Biochemist: Which surface of this bacterial glyoxalase does the antibody Fv cover? Here are the sequences, numbered sequentially along each chain.

Target: MKLNAGIITSKLDETKKFYRDVLGFGVRFESDWYILLHTPDGNDEIAFLQPEHPGQAPVFQPAFNGKGVFLTIEVEDVDAEYKRIKELKIPVVVELKNEDWGDRHFAVVDPNGIGIDFVKHTAPGS

Starting Fv: VH: EVKLLESGGGLVQPGGSQKLSCAASGFTFSDYEMSWVRQAPGKGLEWIGEINPVNGFTNYTPSLKDKFIISRDNAKNTLYLQMSKVRSEDTALYYCARNYNSRADYWGQGTTLTVSS VL: DIVMTQAAFSNPVTLGTSASISCRSSKSALKFKGIVFLYWYLQKPGQSPQLLIYQGSSRASGVPDRFSSSGSGTDFTLRISRVEAEDVGVYYCAQSKEFPYTFGGGTKLEIK

Computed backbone of the complex, before any changes:
């Protein structure tokens, strides 16, 4: 069993540009109403779709409302990733820090309002 | 016009190292994944790997992963293939290719690596 | 790894007739309804490979409409109507559904 998320948004071009140019995702498939993106290593995917597409069942037509979804991206070197993101001048909404539960992370926001949390997991309180 | 020109092939001894280059022109190099594909004499195509234009992340055919290192210099519009510990089965024509939406839409003419004792 | 399987040779064909080249993937090349991660490349004698068909059935720029591809998830056929002398070469199927990307072994098309 494999899983990917589909986000229904009218901002396909902006979303593709952000995920490709800022996050380094690849484009696996693209049409005028559907984009399938993959992580740099190709192991994980996320899709973005135009709202109200007549070829979609009604449950898949309403647009994402911009709230309540975030993505966790585990990276080997979160400090290097933070430096790269700052060099691109992307606004950081959670500054790089250590959390009490062991994560070292920072976060940005995609064009749709989805939080992107870059994380290195570590042992709590070590 | 998109152009890809490989270089750096030649004769190498077994166990040796070699670095191949691919000079790109006619497109915005930093917008595209780039890949290496090889073809042993009389054989089919073998995908070596691909490099991401943004963060330099590389994907390899697993059997080649620790032997070959793909890198790129976006300022020089150049793709590289560093090979180490080469063996006779690495003798091949090495192609540089531009990837767009998961397909190799332009290919260079290739450069030949010959590994012989 | 997804293994792409092709016969090494097709039967030699007479100019102007149809040819078919088969490809089988060890895993479905479908990802989403209507999306096919199956590709065809042609390598003419002494030349580099060139993209012929992408995403199952779409022709690359400059590829004549006598080339077509069809298939059912794991079994694919490239069909060449009205074969011309310039069609001689080795045809490779490939997948880009997942890394590592893989090619079939190639099928050589010969003219009688």
């Amino acid at each position: 069993m494999k899983l990917n998320a589909g986000i229904i948004t009218s901002k396909l071009d902006e979303t593709k540009k952000f995920y490709r140019d800022v996050l380094g995702f690849g484009v696996r498939f693209e049409s005028d109403w559907y984009i399938l993106l993959h992580t740099p290593d190709g192991n994980d995917e996320i899709a973005f779709l135009q709202p109200e597409h007549p070829g979609q069942a009604p449950v898949f037509q309403p647009a994402f409302n911009g709230k309540g979804v975030f993505l966790t991206i585990e990276v080997e070197d979160v400090d290097a990733e933070y430096k790269r993101i700052k060099e691109l001048k992307i606004p950081v909404v959670v500054e790089l820090k250590n959390e009490d539960w062991g994560d070292r992370h920072f976060a940005v926001v995609d064009p749709n309002g989805i939080g992107i949390d870059f994380v290195k997991h570590t042992a709590p309180g070590s | 016009e998109v152009k890809l020109l490989e270089s750096g092939g030649g004769l190498v001894q077994p166990g040796g190292s070699q670095k191949l280059s691919c000079a790109a022109s006619g497109f915005t190099f930093s917008d595209y994944e780039m890949s290496w594909v090889r073809q042993a004499p009389g054989k089919g195509l073998e995908w070596i790997g691909e490099i991401n234009p943004v963060n330099g992340f590389t994907n390899y055919t697993p059997s080649l992963k620790d032997k070959f290192i793909i890198s790129r210099d976006n300022a020089k519009n150049t793709l590289y293939l560093q090979m180490s510990k080469v063996r006779s089965e690495d003798t091949a024509l090495y192609y540089c290719a531009r990837n767009y939406n998961s397909r190799a839409d332009y290919w260079g003419q290739g450069t030949t690596l010959t590994v012989s004792s | 790894d997804i293994v792409m399987t092709q016969a090494a040779f097709s039967n030699p064909v007479t100019l102007g007739t149809s040819a078919s080249i088969s490809c089988r993937s060890s895993k479905s090349a479908l990802k989403f309804k209507g999306i096919v991660f199956l590709y065809w490349y042609l390598q003419k004698p002494g030349q580099s490979p060139q993209l012929l068909i992408y995403q199952g059935s779409s022709r690359a720029s400059g590829v004549p409409d006598r080339f077509s591809s069809s298939g059912s998830g794991t079994d694919f056929t490239l069909r060449i109507s009205r074969v011309e002398a310039e069609d001689v070469g080795v045809y490779y199927c490939a997948q880009s559904k997942e890394f590592p990307y893989t090619f079939g072994g190639g099928t050589k098309l010969e003219i009688k």

Structural biologist: It covers the target strand from V27 to E30, neighboring strand residues such as Y34 and H38, and the loops around G24 and P40. All structures and binding outcomes here are computed and would need testing by experiment.

Biochemist: The first candidate is heavy-chain N101T + light-chain K33F. What happens?

Structural biologist: Computed binding goes up. Light-chain K33 has no steady contact, whereas phenylalanine nestles against target W33, Y34, L49 and Q56, a largely nonpolar patch that plausibly suits a ring. Heavy-chain T101 gives up a hydrogen bond to target E30 and adds packing on F29. Their contributions can't be separated, and both enter the parent, our running best.

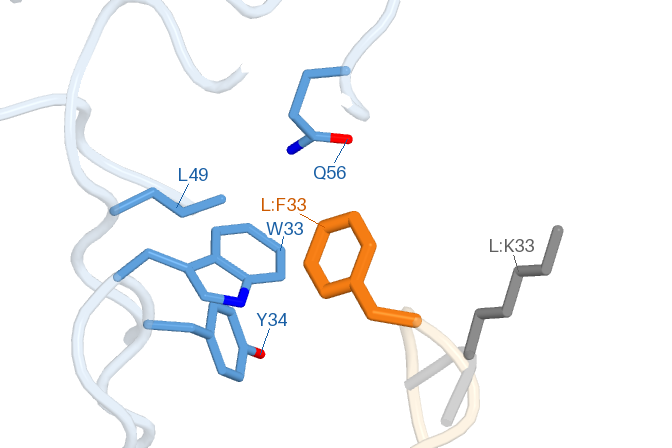
Light-chain K33F beside target W33, Y34, L49 and Q56, with the old side chain gray, the new one orange and target residues blue. Only one of the repeated predictions is pictured each time, with dashes for its possible hydrogen bonds; the text follows the consensus of the predictions, so the two can differ.

Biochemist: What about heavy-chain N55D + F57L + light-chain F99P?

Structural biologist: It scores far below the parent. There, heavy-chain F57 and light-chain F99 together cover target H38 and the P40 to G42 loop. Losing both rings may uncover that surface, but the candidate has no reliable structure to check.

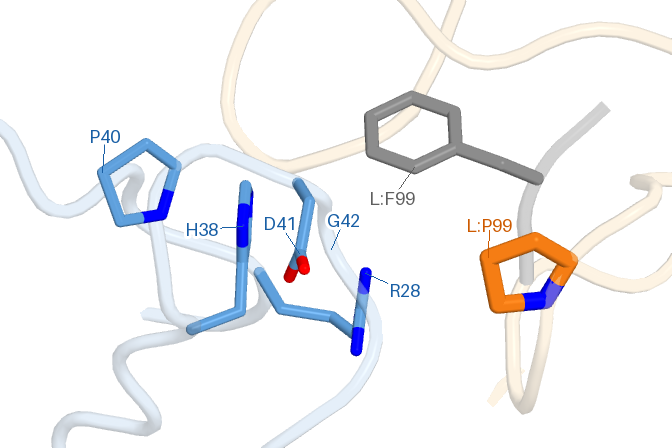
Light-chain F99P with target H38, P40, D41 and G42.

Biochemist: And heavy-chain Y100I + light-chain F37W?

Structural biologist: That is predicted to be very harmful. Light-chain F37 rests on target R28 and F29, while heavy-chain Y100 only grazes target E30. Tryptophan might be too bulky, though the complex is too uncertain to blame either mutation.

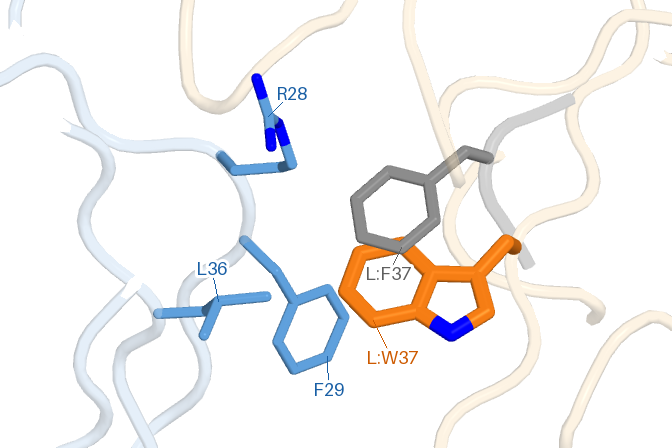
Light-chain F37W with target R28, F29 and L36.

Biochemist: How does heavy-chain N55L + T101V + S102Q fare?

Structural biologist: Computed binding hardly moves, so the parent stays. Leucine turns a glancing contact into packing on target L23, G24 and R84, valine adds target E30, and glutamine moves a hydrogen bond from the target's V27 backbone to R28's. Heavy-chain V54 and F57 lose some packing, perhaps offsetting those gains.

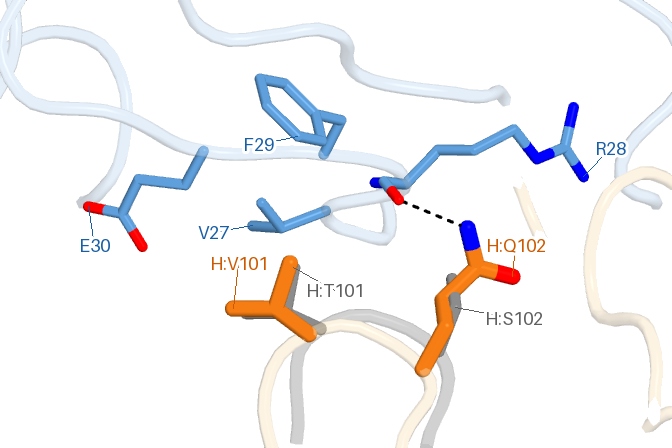
Heavy-chain T101V + S102Q with target V27 to E30.

Biochemist: What does heavy-chain N52L do alone?

Structural biologist: It is predicted to be harmless but no improvement, and isn't kept. Leucine trades a hydrogen bond to the target's G24 backbone for packing on G26 and P40. Heavy-chain D31, E33 and P53 gain contacts while V54 and S102 lose some, apparently an even exchange.

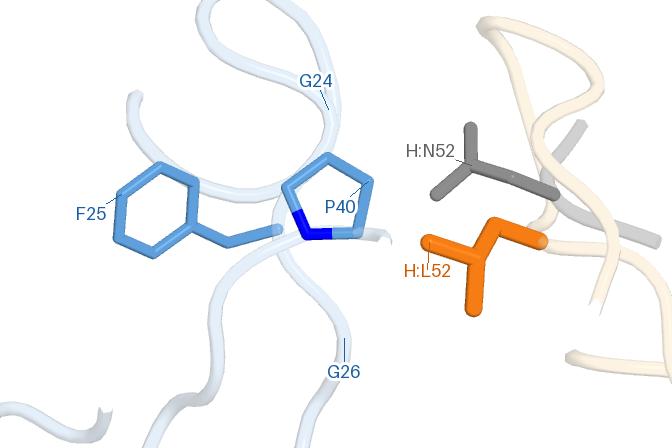
Heavy-chain N52L with target G24, F25, G26 and P40.

Biochemist: Next is heavy-chain F57Y + T101N + light-chain L38F.

Structural biologist: It outperforms the parent in silico, and all three carry forward. Tyrosine preserves the packing on target P40 and D41. The restored asparagine leaves target V27, keeps F29 and hydrogen-bonds to the E30 backbone. Light-chain position 38 has no steady contact either way. Elsewhere, heavy-chain N55 bonds to target G24 and light-chain Y101 to target R28, while heavy-chain N52 and S102 lose their bonds. No single mutation can claim the gain.

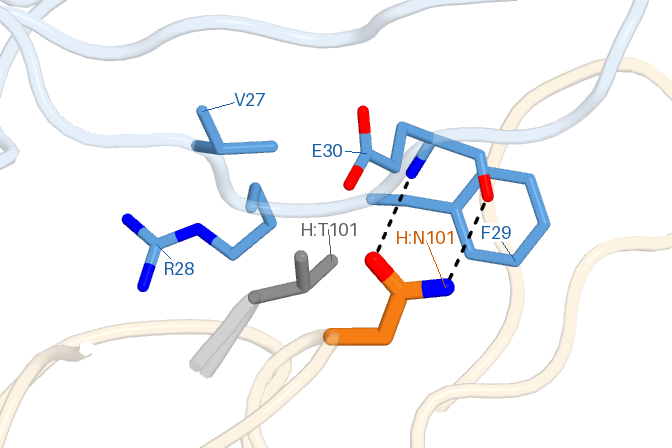
Heavy-chain T101N with target V27 to E30.

Biochemist: What comes of heavy-chain E33Y + light-chain F37Q + Q55F?

Structural biologist: Computed binding drops sharply. The mutations remove the charge behind heavy-chain E33's salt bridge to target R20 and replace two light-chain residues lying against target F29. Either could matter, but the Fv can't be placed with confidence.

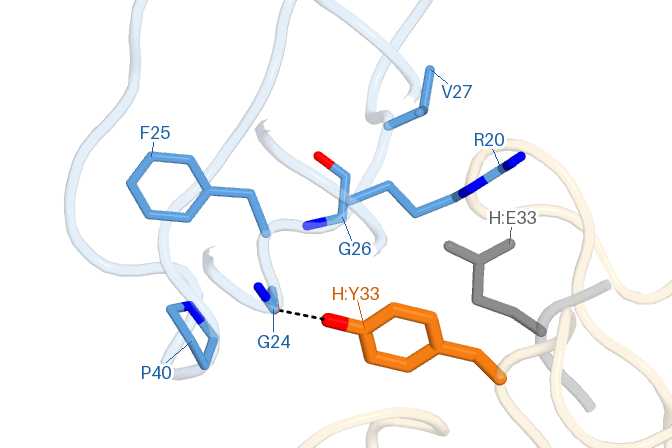
Heavy-chain E33Y with target R20, G24 to V27, and P40.

Biochemist: And heavy-chain Y57R?

Structural biologist: It scores below the parent. Arginine keeps target P40, bonds to the L23 backbone and forms a salt bridge with E81, but leaves D41 and approaches positively charged R84. Heavy-chain N55 also loses its hydrogen bond. Repulsion and lost contacts may outweigh the new bridge.

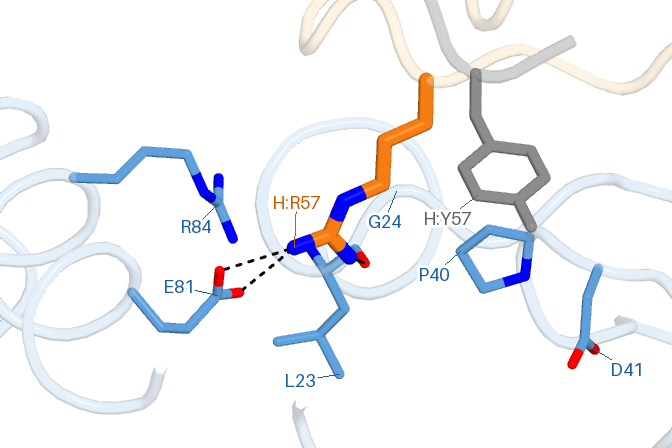
Heavy-chain Y57R with target L23, P40, D41, E81 and R84.

Biochemist: How about light-chain S96G?

Structural biologist: That is computed to be favorable and joins the parent. Serine and glycine both merely brush target R28, so local contacts don't explain it. Heavy-chain Y100 now settles against target E30, possibly because glycine lets the loops adjust.

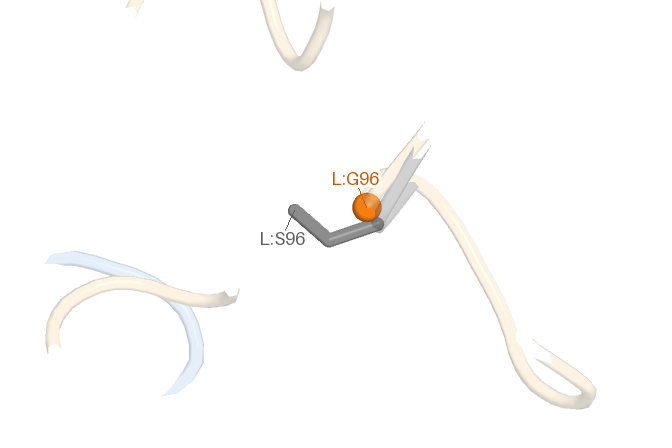
Light-chain S96G, with no target residue close enough to be drawn.

Biochemist: What happens with heavy-chain Y100K + light-chain K31G?

Structural biologist: Computed binding goes down. Heavy-chain position 100 loses its packing on target E30, and light-chain position 31 loses both target L36 and the salt bridge to E45. Neither replacement makes steady contact, and new heavy-chain hydrogen bonds to the target backbone apparently don't compensate.

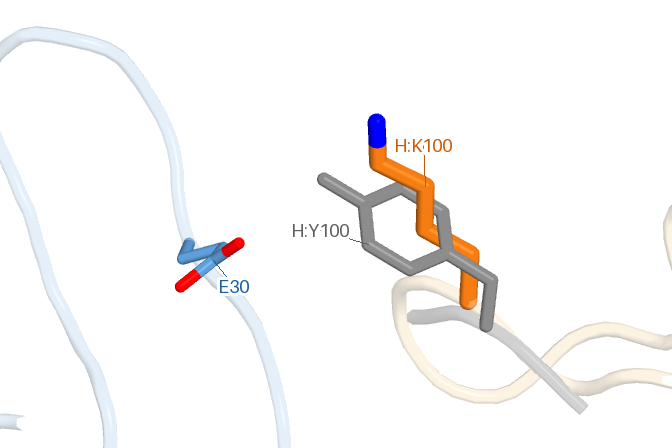
Heavy-chain Y100K with target E30.

Biochemist: And heavy-chain N101L + light-chain K97D?

Structural biologist: It underperforms badly in silico. Leucine lies against target V27 and E30, but loses F29 and cannot make asparagine's bond to the E30 backbone. The aspartate bonds to target R28 through its backbone, yet puts negative charge near target E45, where lysine was complementary. Both may contribute, and heavy-chain V54, N55 and Y100 lose contacts too.

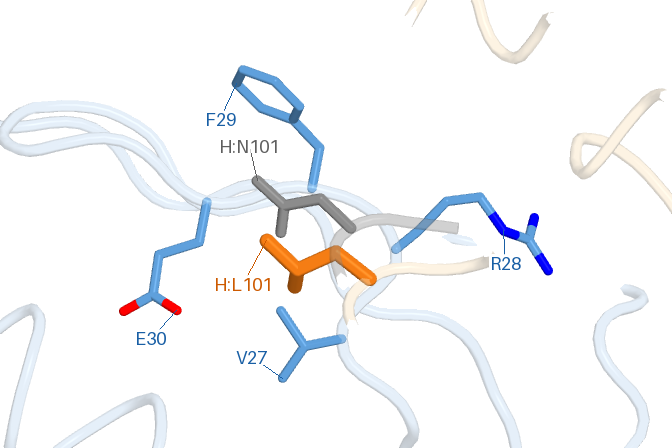
Heavy-chain N101L with target V27 to E30.

Biochemist: What about light-chain I35L + F37L?

Structural biologist: It scores about level with the parent and isn't adopted. Light-chain position 35 keeps target F29 but loses Y34, while light-chain position 37 keeps target R28 but loses F29. New heavy-chain hydrogen bonds to the target backbone may balance the thinner packing.

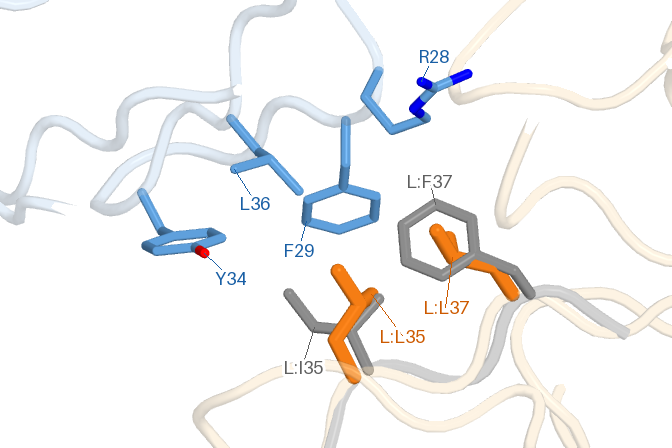
Light-chain I35L + F37L with target R28, F29, Y34 and L36.

Biochemist: How does heavy-chain Y100H + N101H + light-chain Q55Y do?

Structural biologist: It is computed to be strongly unfavorable. Heavy-chain H100 loses hold of target E30, and heavy-chain H101 touches target V27 and E30 without the former backbone bond. Heavy-chain N55 and S102 lose their bonds as well. Light-chain Y55 still meets target F29, so the histidines are likelier culprits, though neither is isolated.

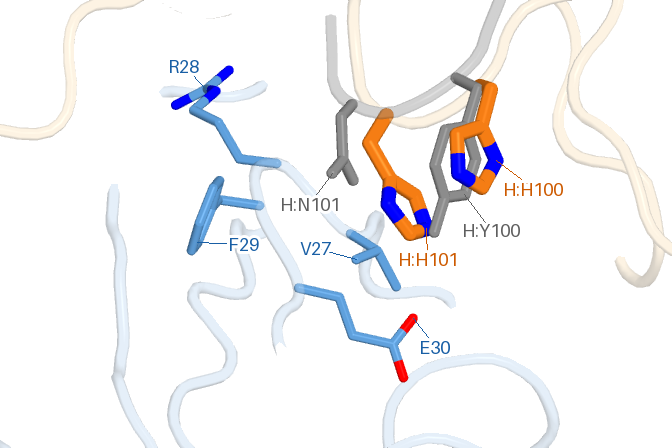
Heavy-chain Y100H + N101H with target V27 to E30.

Biochemist: And heavy-chain N52L + N55S?

Structural biologist: The pair is predicted to be helpful and gives a new parent. Leucine fits against target G26 and P40, where asparagine by now only skims the surface. Serine retains the bond to the target's G24 backbone and adds packing there. Target R20 exchanges heavy-chain V54 for heavy-chain P53 and a salt bridge with heavy-chain D31. Since the leucine alone is neutral in an earlier parent, the gain may depend on serine or the intervening mutations.

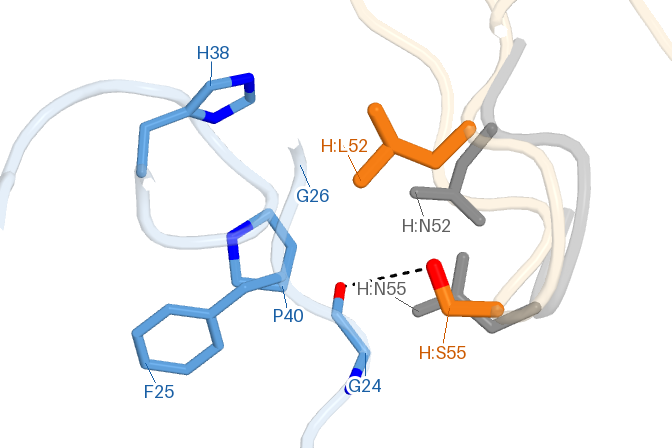
Heavy-chain N52L + N55S with target G24, F25, G26 and P40.

Biochemist: What of heavy-chain L52N + S55L + Y100K?

Structural biologist: It underperforms the parent in silico. Asparagine bonds to the target's F25 backbone but surrenders G26 and P40, and leucine touches target G24 without serine's hydrogen bond. Lysine replaces ring packing with a salt bridge to target E30, seemingly too little compensation, especially as target D41 loses cover.

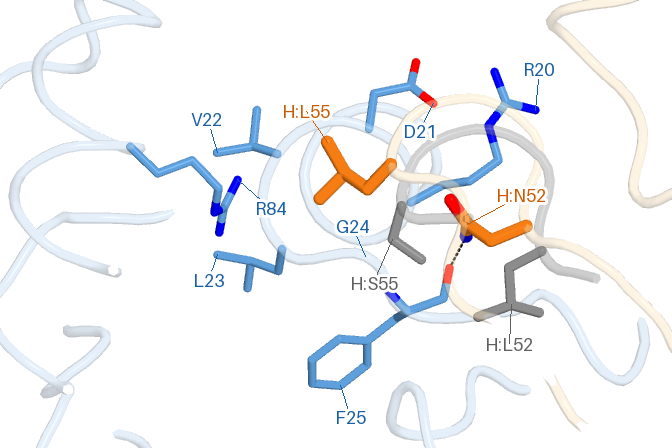
Heavy-chain L52N + S55L with target R20 to F25 and R84.

Biochemist: And heavy-chain Y57K + Y100K + light-chain F33K?

Structural biologist: Computed binding falls steeply. Light-chain K33 hydrogen-bonds to target Q56 but abandons W33 and L49, and heavy-chain K57 loses target D41. Heavy-chain K100 does pair with target E30. Flexible, charged lysines probably substitute poorly for these rings, though the cost can't be apportioned.

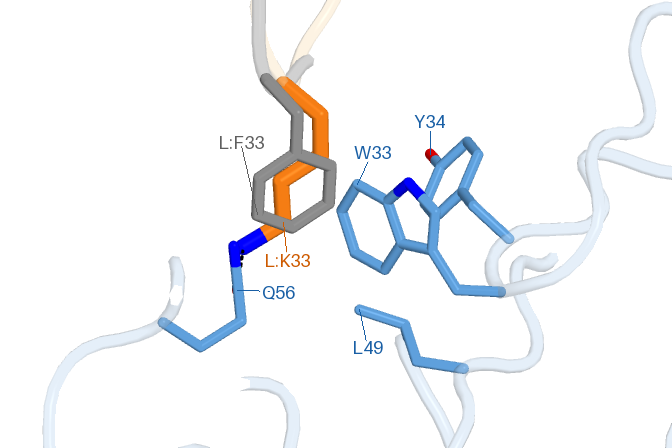
Light-chain F33K with target W33, Y34, L49 and Q56.

Biochemist: Which design comes out best overall?

Structural biologist: The one carrying heavy-chain N52L + N55S + F57Y and light-chain K33F + L38F + S96G. It scores far above the start, with a confidently predicted interface.

Final Fv: VH: EVKLLESGGGLVQPGGSQKLSCAASGFTFSDYEMSWVRQAPGKGLEWIGEILPVSGYTNYTPSLKDKFIISRDNAKNTLYLQMSKVRSEDTALYYCARNYNSRADYWGQGTTLTVSS VL: DIVMTQAAFSNPVTLGTSASISCRSSKSALKFFGIVFFYWYLQKPGQSPQLLIYQGSSRASGVPDRFSSSGSGTDFTLRISRVEAEDVGVYYCAQGKEFPYTFGGGTKLEIK

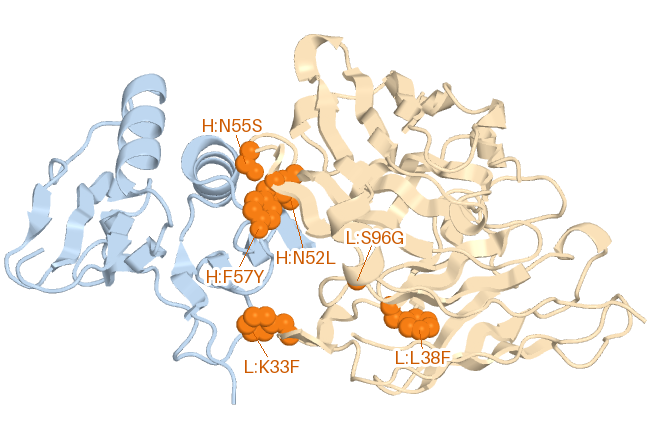
The final complex, with the target pale blue, the Fv pale orange and side chains that differ from the start as orange spheres.

Biochemist: So what does this target want from a binder?

Structural biologist: The predictions favor aromatic packing across the site. In the light chain, F33 covers the target's W33, Y34 and L49 patch, F99 meets target H38 and D41, and F37 lies on target R28 and F29, although leucine is tolerated there. In the heavy chain, Y57 covers target P40 and D41, and Y100 rests on target E30.

Between the rings, they favor compact polar side chains that bond to the target backbone, namely heavy-chain S55, N101 and S102, along with nonpolar heavy-chain L52 and a glycine at light-chain position 96. Complementary charges pair heavy-chain D31 with target R20 and light-chain K31 with target E45.

They disfavor swapping interface rings for lysine or arginine, even when a salt bridge results, and placing like charges near target E45 or R84. Most of these lessons come from combined mutations, so the overall pattern is better supported than any single position.